Q: What chemical problem does this site pose for a binder?

A: It is mixed. Greasy and aromatic side chains sit among amides, hydroxyls and charges of both signs, so a binder must cover the nonpolar parts without stranding the polar ones. The target is a PsbP C-terminal domain-containing protein from Flavobacteriaceae, and the binder is a nanobody. Structures and binding effects here are computed predictions, not laboratory results.

Q: These are the two chains, each numbered sequentially from its first residue, not by an antibody scheme.
Target: MKKIFLSIIVILLFNFSFSQDKLLTFEKNDYSINYPDTWKLDTSGQMDSEFILFSALTSNDEFRENINLVIQDLGEQKMTMPEFVKLSESQIKAYTSNGKVIESKGDNFSHSIVFSGFVANNDLKFKQLYFLKNNKIYVITFTALENSYDSYLKTGNEILNSFKLK
Starting nanobody: QVQLQESGGGLVQAGGSLRLSCKASGITVSDYNMTWYRQAPGKERELVALIYTNGRTRTVDSVKGRFTISRDNVQNTVYLEMNNLKPEDTAVYYCNATRGIFEPQYWGQGTQVTVSS

In silico complex, binder last:
């Protein structure tokens, strides 16, 4: 009885320690990203995205925290990362009510920006990573309700930081 | 394929007027936020005027009262009417289309506006 109980507890504790979400990989020729199996992958091209990862339903308003990828082909524009960041910051003000850049840092090839604003009748908070390669900017965006951002941020960062250009 | 084609630029005397056009193909302009940007030599590209999907407009203070953005959904074209032009308005003007801040952007090739004193 005690040995069986201890073995069950050890198995349960071991399984509980390994009961974190299973990571899935979405892989393309030019990038990959990992995400928990509790998140849903959409590759239909909605919102002109390469993909959208959706969290489970939020508490009571059916907003789903999400991560998407948009690839911005610079074409003949030949923008540098600093120029793209400046443009992006101006667009935050243009497309959001009360848009506020909270953090913006990076170099000539990668950038991280955190901002908030009122968008589509929601108070939202965003974290974007920008990567410049082969005259394209890969824009990966974590979107959350402002009041839920901190609770999703650990998982959001794990997904964001798993993004790899090949 | 989305294409934005600007036209209507040129050389104009200070105090004059120009009307820029941005004809779109591959998108419907009323489904997009349509924006005019400009870039002077050695300067950063700056927003000039924006028309939202709902038809509301916004212009920057430096051109307020002088420039007007509009669209014609039948011609699938966005306009920038520029009045009382000044030498500091000299720039390449670019048309831009996007659905929002986390969506792809499309750019035209630009049209040169030169205002002589």
């Amino acid at each position: 009885m005690k040995k069986i109980f201890l073995s069950i507890i050890v198995i349960l504790l071991f399984n509980f320690s390994f009961s974190q979400d299973k990571l899935l990989t979405f892989e393309k020729n030019d990038y990959s990203i990992n995400y928990p199996d509790t998140w849903k992958l959409d590759t239909s091209g909605q919102m002109d995205s390469e993909f959208i990862l959706f969290s489970a339903l939020t508490s009571n308003d059916e907003f789903r925290e999400n991560i998407n990828l948009v690839i911005q082909d610079l074409g003949e524009q030949k923008m540098t990362m600093p120029e793209f960041v400046k443009l992006s910051e101006s667009q935050i003000k243009a497309y959001t009510s009360n848009g506020k850049v909270i953090e913006s840092k990076g170099d000539n090839f990668s950038h991280s920006i955190v901002f908030s604003g009122f968008v589509a009748n929601n108070d939202l908070k965003f974290k974007q990573l920008y990567f410049l390669k082969n005259n394209k900017i890969y824009v990966i965006t974590f979107t959350a309700l402002e009041n839920s951002y901190d609770s999703y941020l650990k998982t959001g960062n794990e997904i964001l930081n798993s993004f790899k250009l090949k | 394929q989305v294409q934005l084609q600007e036209s209507g630029g040129g050389l104009v005397q200070a105090g004059g007027s120009l009307r820029l056009s941005c004809k779109a193909s591959g998108i419907t302009v009323s489904d997009y936020n349509m924006t005019w940007y400009r870039q002077a030599p050695g300067k950063e590209r700056e927003l000039v005027a924006l028309i939202y999907t709902n038809g509301r407009t916004r212009t920057v203070d430096s051109v307020k009262g002088r420039f007007t953005i509009s669209r014609d959904n039948v011609q699938n074209t966005v306009y920038l009417e520029m009045n009382n032009l000044k030498p500091e308005d000299t720039a390449v003007y670019y048309c831009n289309a996007t659905r929002g801040i986390f969506e792809p952007q499309y750019w035209g090739q630009g049209t040169q506006v030169t205002v002589s004193s």
The starting nanobody is the first baseline. What does a mutant with p.Arg99Ser, p.Glu103Leu and p.Gln105Tyr, all in CDR3, do?

A: In the baseline, Arg99 has no steady target contact, while Glu103 packs against target Met47. Gln105 packs on target Gln72, bonds to it through its backbone, and hydrogen-bonds target Gln91. The mutant heavily underperforms in silico, so the baseline stays. Its modelled pose is too uncertain to read new contacts, and the three mutations cannot be told apart.

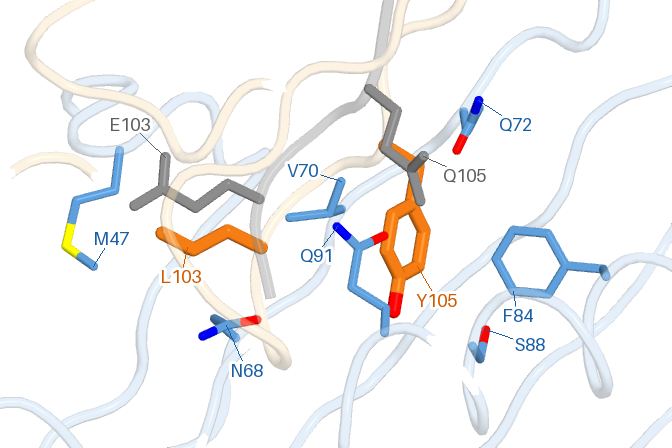
Close-up of p.Gln105Tyr and p.Glu103Leu near target Met47, Gln72 and Gln91, with old side chains gray, new ones orange and target residues blue. Each close-up shows one of several predicted models, with close polar atoms joined by dashes; the discussion ignores those that don't recur across predictions.

Q: What about p.Arg58Asn in CDR2, on its own?

A: Arg58 only grazes target Lys93 and Ala94. The mutant performs on a par with the baseline in silico and is not carried forward. Asn58 makes no steady contact, and since Arg58 had little to lose, the flat result is unsurprising.

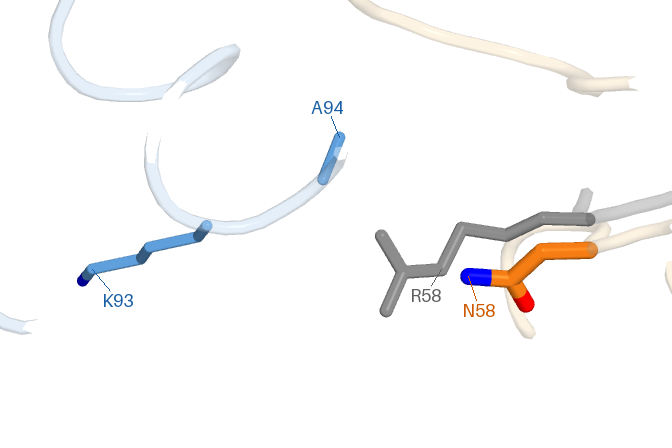
Close-up of p.Arg58Asn near target Lys93 and Ala94.

Q: And p.Asn33Ser in CDR1?

A: Asn33 packs against the ring of target Tyr95. This mutant underperforms in silico, and the baseline is unchanged. Ser33 still packs on Tyr95, so the listed contacts don't separate the two; serine's smaller size may give that ring less cover.

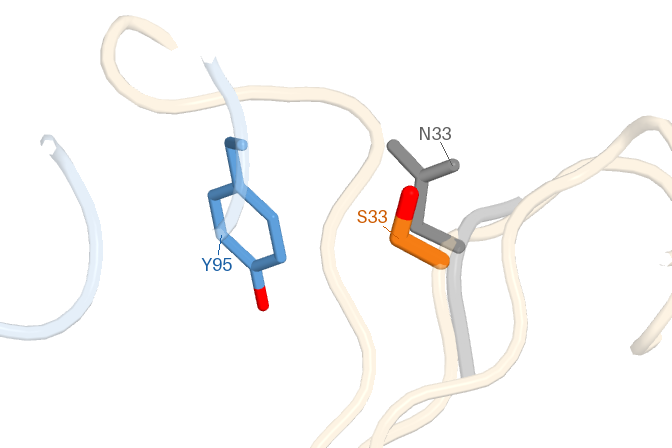
Close-up of p.Asn33Ser beside target Tyr95.

Q: Next, p.Tyr52Asn in CDR2 is combined with p.Arg99Leu and p.Tyr106Ile in CDR3.

A: Tyr52 packs on target Tyr95, and its side chain hydrogen-bonds the backbone of target Ala94. Arg99 has no steady partner, and Tyr106 just brushes target Asp48. The mutant falls far behind, heavily underperforming in silico, and is dropped. Without a dependable pose there are no new contacts to interpret, and no single mutation can be blamed.

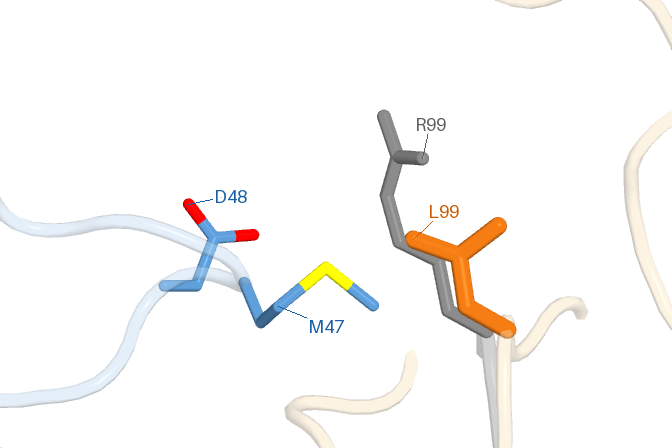
Close-up of p.Arg99Leu near target Met47 and Asp48.

Q: Another triple mutant has p.Tyr52Arg in CDR2 with p.Thr98Gln and p.Gly100Ser in CDR3. How does it fare?

A: Here too the starting Tyr52 holds target Ala94 and Tyr95. Thr98 packs on Tyr95, and Gly100 touches nothing steadily. This mutant outperforms the baseline in silico and replaces it. The Arg52 side chain now hydrogen-bonds the backbone of Tyr95, Gln98 still packs on that residue, and the binder's Asn96 gains a hydrogen bond to it. Ser100 remains without a steady contact. More polar contact around Tyr95 may help, but the mutations' shares are unknown.

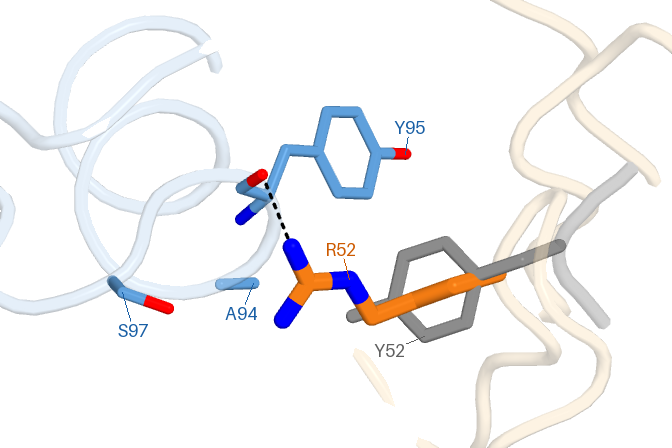
Close-up of p.Tyr52Arg near target Ala94, Tyr95 and Ser97.

Q: On that new baseline, what does p.Pro104Arg in CDR3 do?

A: Pro104 packs on target Asp48 and Val70, offering no charge to the acidic residues nearby. The mutant outperforms the baseline in silico and becomes the new one. Arg104 forms a salt bridge with target Glu50, hydrogen-bonds the backbone of Asp48 through its side chain, and keeps its packing on Val70. Arg52 loses its hydrogen bond to Tyr95's backbone. The likely reason is charge: a positive side chain suits an acidic patch.

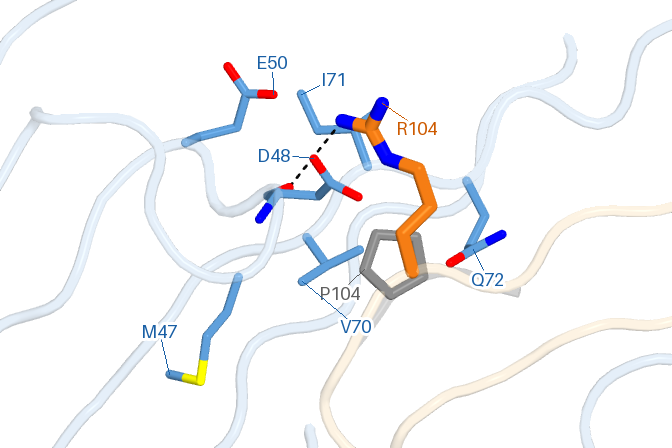
Close-up of p.Pro104Arg near target Asp48, Glu50 and Val70.

Q: Now p.Arg52Pro in CDR2, with p.Glu103Ser and p.Gln105Arg in CDR3.

A: In this baseline Arg52 only skims the stretch from target Ala94 to Ser97. Glu103 packs on Met47, and Gln105 bonds to Gln72 through its backbone and to Gln91. The mutant underperforms in silico, so the baseline stands. Pro52 has no steady contact and Ser103 makes only light ones. Arg105 hydrogen-bonds target Ser88 and Gln91 and packs widely, yet the total is worse. The contacts don't show which mutation is costly.

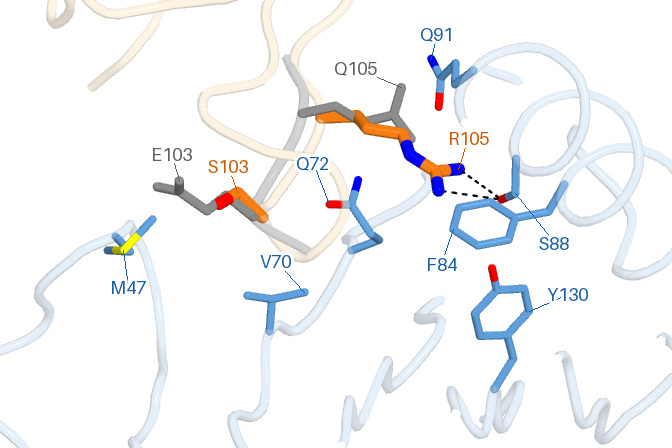
Close-up of p.Gln105Arg and p.Glu103Ser near target Met47, Gln72, Ser88 and Gln91.

Q: What of p.Thr35Asn in CDR1 with p.Phe102Leu and p.Arg104Trp in CDR3?

A: Thr35 hydrogen-bonds target Tyr95. Phe102 packs on target Phe126 and Thr141 and bonds to Asn68 through its backbone, while Arg104 holds Asp48 and Glu50. The mutant heavily underperforms in silico and is set aside. Its pose is unreliable, so contacts can't be compared. Tryptophan cannot supply arginine's charge, which may contribute, but the other two mutations are entangled with it.

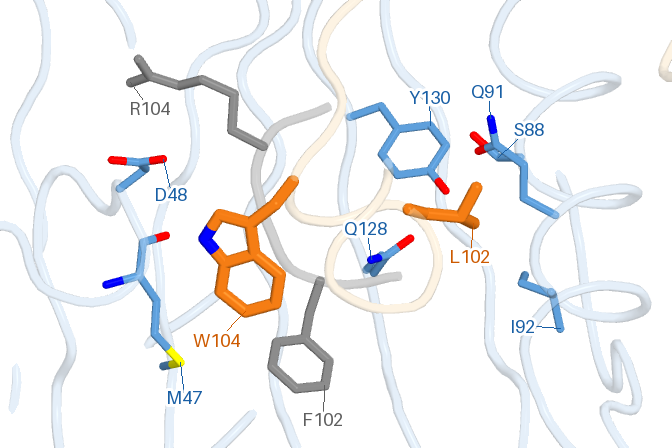
Close-up of p.Phe102Leu and p.Arg104Trp, laid onto the earlier design's pose, near target Met47, Asp48 and Gln91.

Q: Take p.Glu103Ala in CDR3 alone.

A: Glu103 packs on target Met47, close to acidic Asp48. The mutant and the baseline are level in silico, and the baseline is kept. Ala103 lightly touches Met47, Asp48 and Val70. Elsewhere, some contacts appear and others vanish. Apparently the glutamate's charge is not essential here.

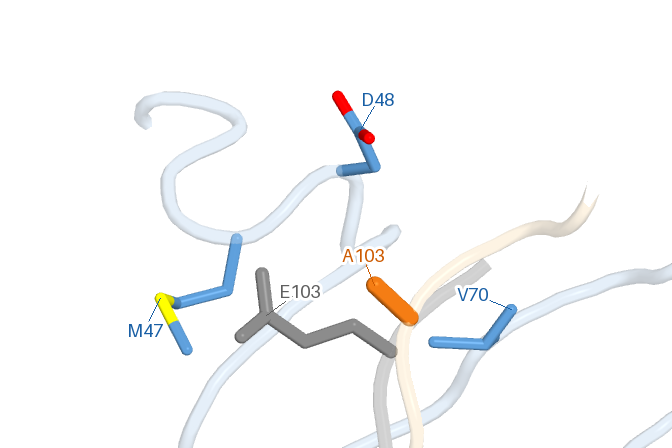
Close-up of p.Glu103Ala near target Met47, Asp48 and Val70.

Q: Does p.Arg58Asn in CDR2 behave differently on this baseline?

A: Arg58 still has only a glancing touch, now on target Ala94. Once more the mutant matches the baseline in silico, and nothing is carried forward. Asn58 has no steady contact, consistent with a position at the margin of the interface.

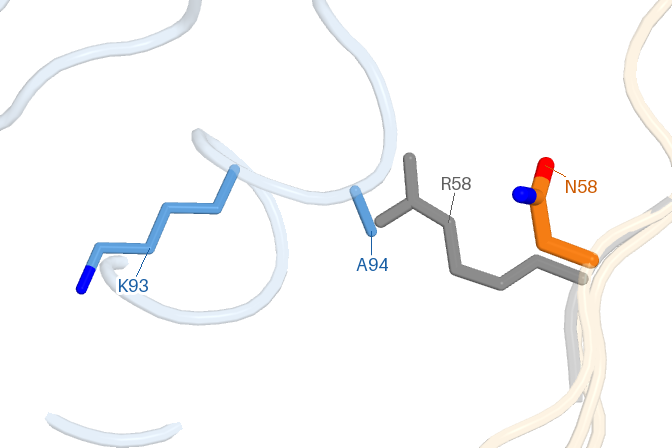
Close-up of p.Arg58Asn near target Lys93 and Ala94.

Q: And p.Gln105Met, alone in CDR3?

A: Gln105 hydrogen-bonds target Gln91, and its backbone bonds to Gln72. The mutant underperforms in silico and is not kept. Met105 retains the backbone bond and packs on target Phe84 and Leu87, but the bond to Gln91 is gone; Arg104's salt bridge with Glu50 also disappears. A nonpolar side chain probably cannot repay the lost polar contact.

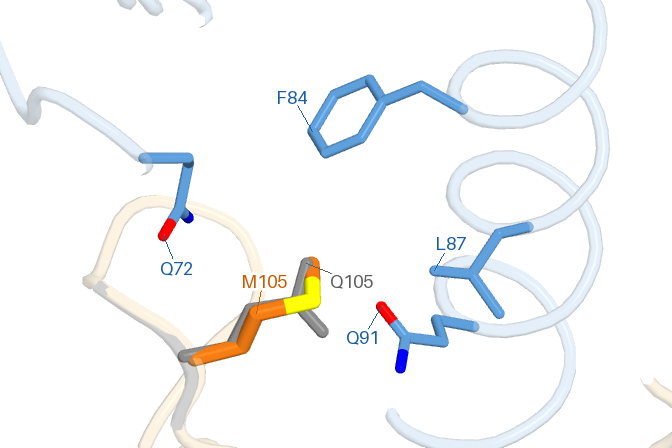
Close-up of p.Gln105Met near target Gln72, Phe84, Leu87 and Gln91.

Q: Returning to position 103 in CDR3, what does p.Glu103Ile do?

A: The residue being replaced packs on target Met47. With isoleucine the mutant underperforms in silico, leaving the baseline in place. Ile103 packs on both Met47 and Asp48, so contact is not lacking. A bulky nonpolar side chain may simply sit poorly against a charged aspartate.

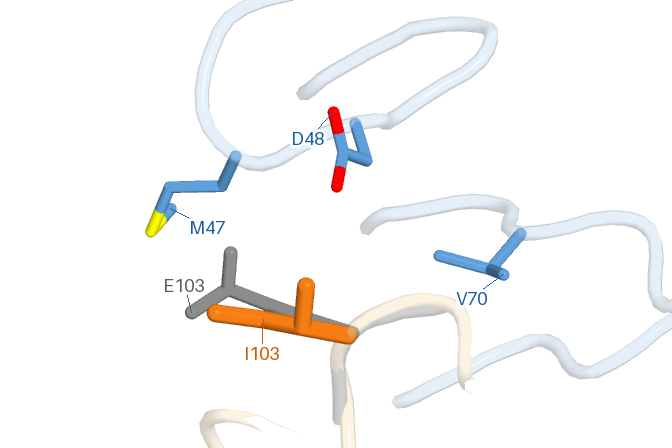
Close-up of p.Glu103Ile near target Met47, Asp48 and Val70.

Q: Next come p.Thr35Tyr in CDR1 and p.Ile101Phe and p.Gln105Ser in CDR3, together.

A: Thr35 hydrogen-bonds target Tyr95. Ile101 packs on target Gln91, Ile92 and Phe115, with a backbone bond to Gln128, and Gln105 bonds Gln91 and, through its backbone, Gln72. The mutant underperforms in silico and is dropped. Tyr35 packs on Gln91 instead of bonding Tyr95, Phe101 reaches more nonpolar residues, including Phe126, and Ser105 keeps only its backbone bond. Lost polar contacts may outweigh the added packing, though the three effects are mixed.

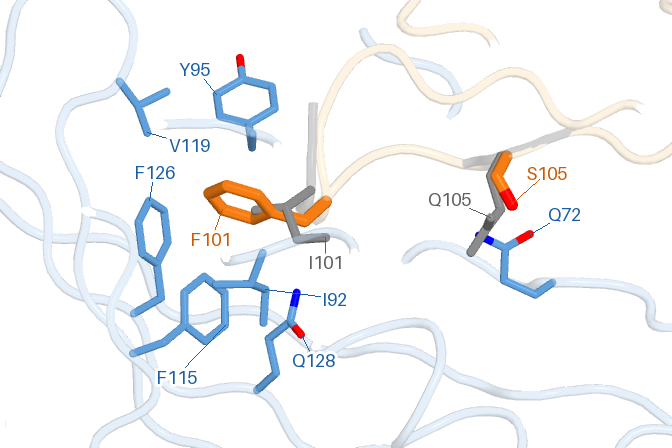
Close-up of p.Ile101Phe and p.Gln105Ser near target Gln72, Ile92, Phe115 and Gln128.

Q: What about p.Leu50Gly in CDR2?

A: Leu50 packs on target Ala94. The mutant underperforms in silico, so the baseline remains. Gly50 merely grazes Tyr95, and neighbouring contacts reshuffle. The plain inference is that glycine has no side chain with which to cover this nonpolar spot.

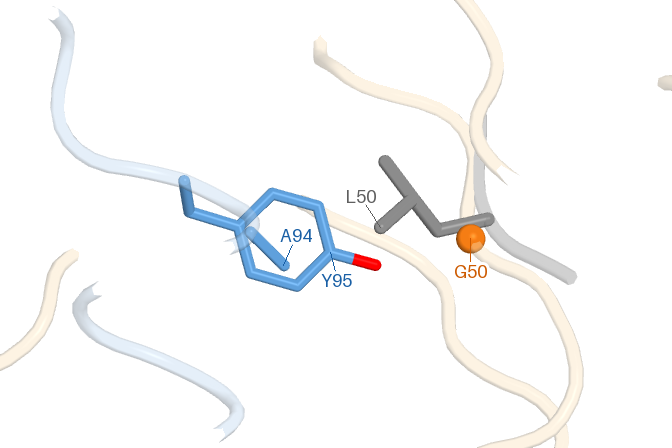
Close-up of p.Leu50Gly near target Ala94 and Tyr95.

Q: Then p.Ile101Tyr, a single CDR3 mutation?

A: Ile101 packs on target Gln91, Ile92 and Phe115, and its backbone bonds to Gln128. The mutant outperforms the baseline in silico and takes its place. Tyr101 packs on Ser88, Gln91, Ile92, Phe115 and Gln128, and its side chain hydrogen-bonds Gln128 and Tyr130. A ring carrying a hydroxyl plausibly suits a pocket that is both greasy and polar.

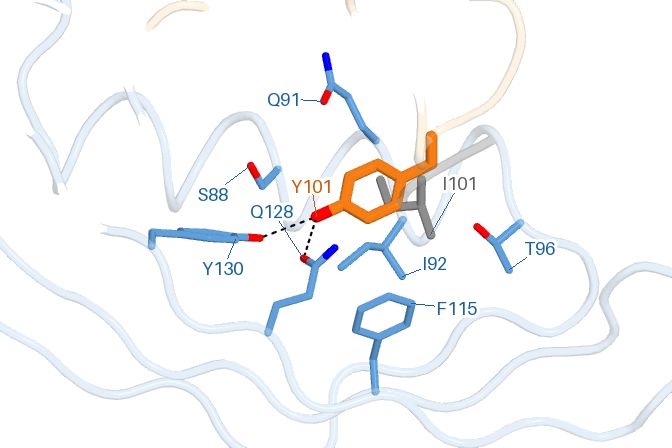
Close-up of p.Ile101Tyr near target Gln91, Ile92, Phe115, Gln128 and Tyr130.

Q: On this baseline, consider p.Tyr101Phe in CDR3 with p.Met34Gln in CDR1 and p.Arg58Asn in CDR2.

A: Tyr101 has the packing and hydrogen bonds just described, Met34 has no steady target contact, and Arg58 barely meets Ala94. The mutant underperforms in silico and is rejected. Phe101 packs on Ile92, Tyr95, Phe115 and Phe126, among others, but bonds Gln128 only through its backbone. Gln34 and Asn58 make no steady contact. Losing the hydroxyl may matter, though p.Met34Gln is never tested alone.

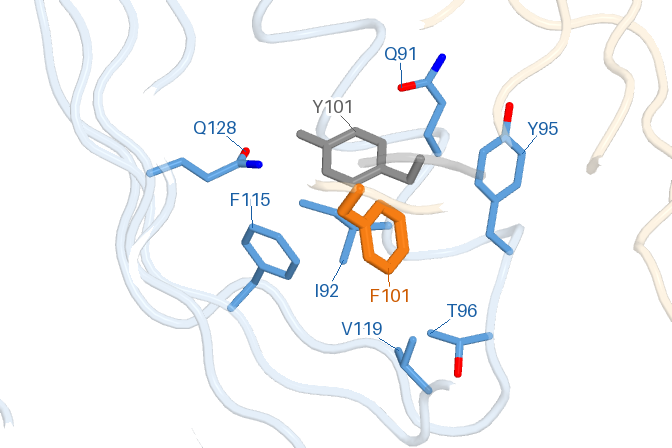
Close-up of p.Tyr101Phe near target Ile92, Tyr95, Phe115 and Gln128.

Q: And p.Tyr101Phe with p.Arg58Asn and p.Gln105Met?

A: The replaced residues are Tyr101 with its polar and aromatic contacts, marginal Arg58, and Gln105 with its bonds to Gln72 and Gln91. This mutant also underperforms in silico, and the baseline holds. Phe101 again lacks the side-chain hydrogen bonds, while Met105 packs on Phe84 and Leu87 without bonding Gln91. Both losses of polarity may contribute; their shares are unresolved.

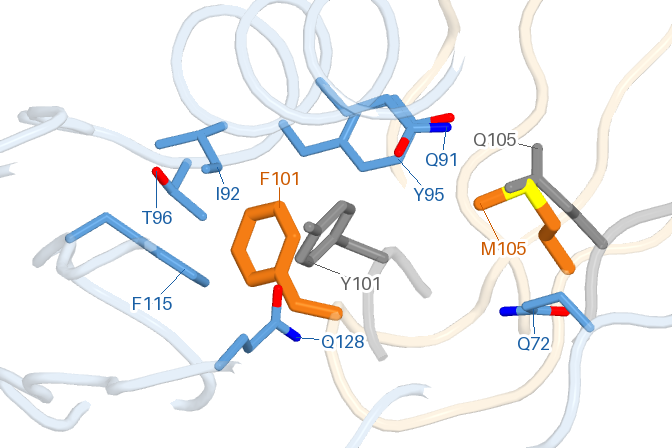
Close-up of p.Tyr101Phe and p.Gln105Met near target Gln72, Gln91, Phe115 and Gln128.

Q: Which design is best overall?

A: The p.Ile101Tyr mutant, which also carries p.Tyr52Arg, p.Thr98Gln, p.Gly100Ser and p.Pro104Arg. It outperforms the starting nanobody by a large margin in silico.
Best design: QVQLQESGGGLVQAGGSLRLSCKASGITVSDYNMTWYRQAPGKERELVALIRTNGRTRTVDSVKGRFTISRDNVQNTVYLEMNNLKPEDTAVYYCNAQRSYFERQYWGQGTQVTVSS

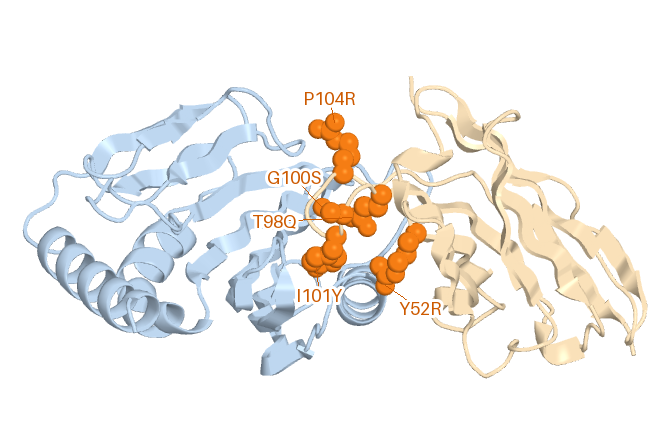
The whole final complex, with the target pale blue, the binder pale orange and the side chains that differ from the start shown as orange spheres.

Q: So what does this target want from a binder?

A: The predictions favor a tyrosine at 101, where an aromatic ring meets target Ile92 and Phe115 and a hydroxyl reaches Gln128 and Tyr130. Isoleucine does less well, and phenylalanine appears only in weaker combinations. At 105 they favor glutamine, which bonds target Gln91; methionine alone is worse, and tyrosine, arginine and serine appear only in losing combinations.

At 104, arginine beats proline beside target Asp48 and Glu50, though the final model shows it contacting Asp48 without the Glu50 salt bridge. At 103, glutamate or small alanine is acceptable, while bulky nonpolar isoleucine is best avoided. Leu50 should keep its nonpolar side chain, and Asn33 is preferred to serine near target Tyr95. Thr35 bonds that same tyrosine, but its replacements were only tested in company.

Arginine at 52 arrives with glutamine at 98 and serine at 100, so that gain belongs to the group. Position 58 looks free to vary. Overall, the predictions favor covering the greasy patches with side chains that also satisfy their polar neighbours, and warn against trading hydrogen bonds for nonpolar bulk.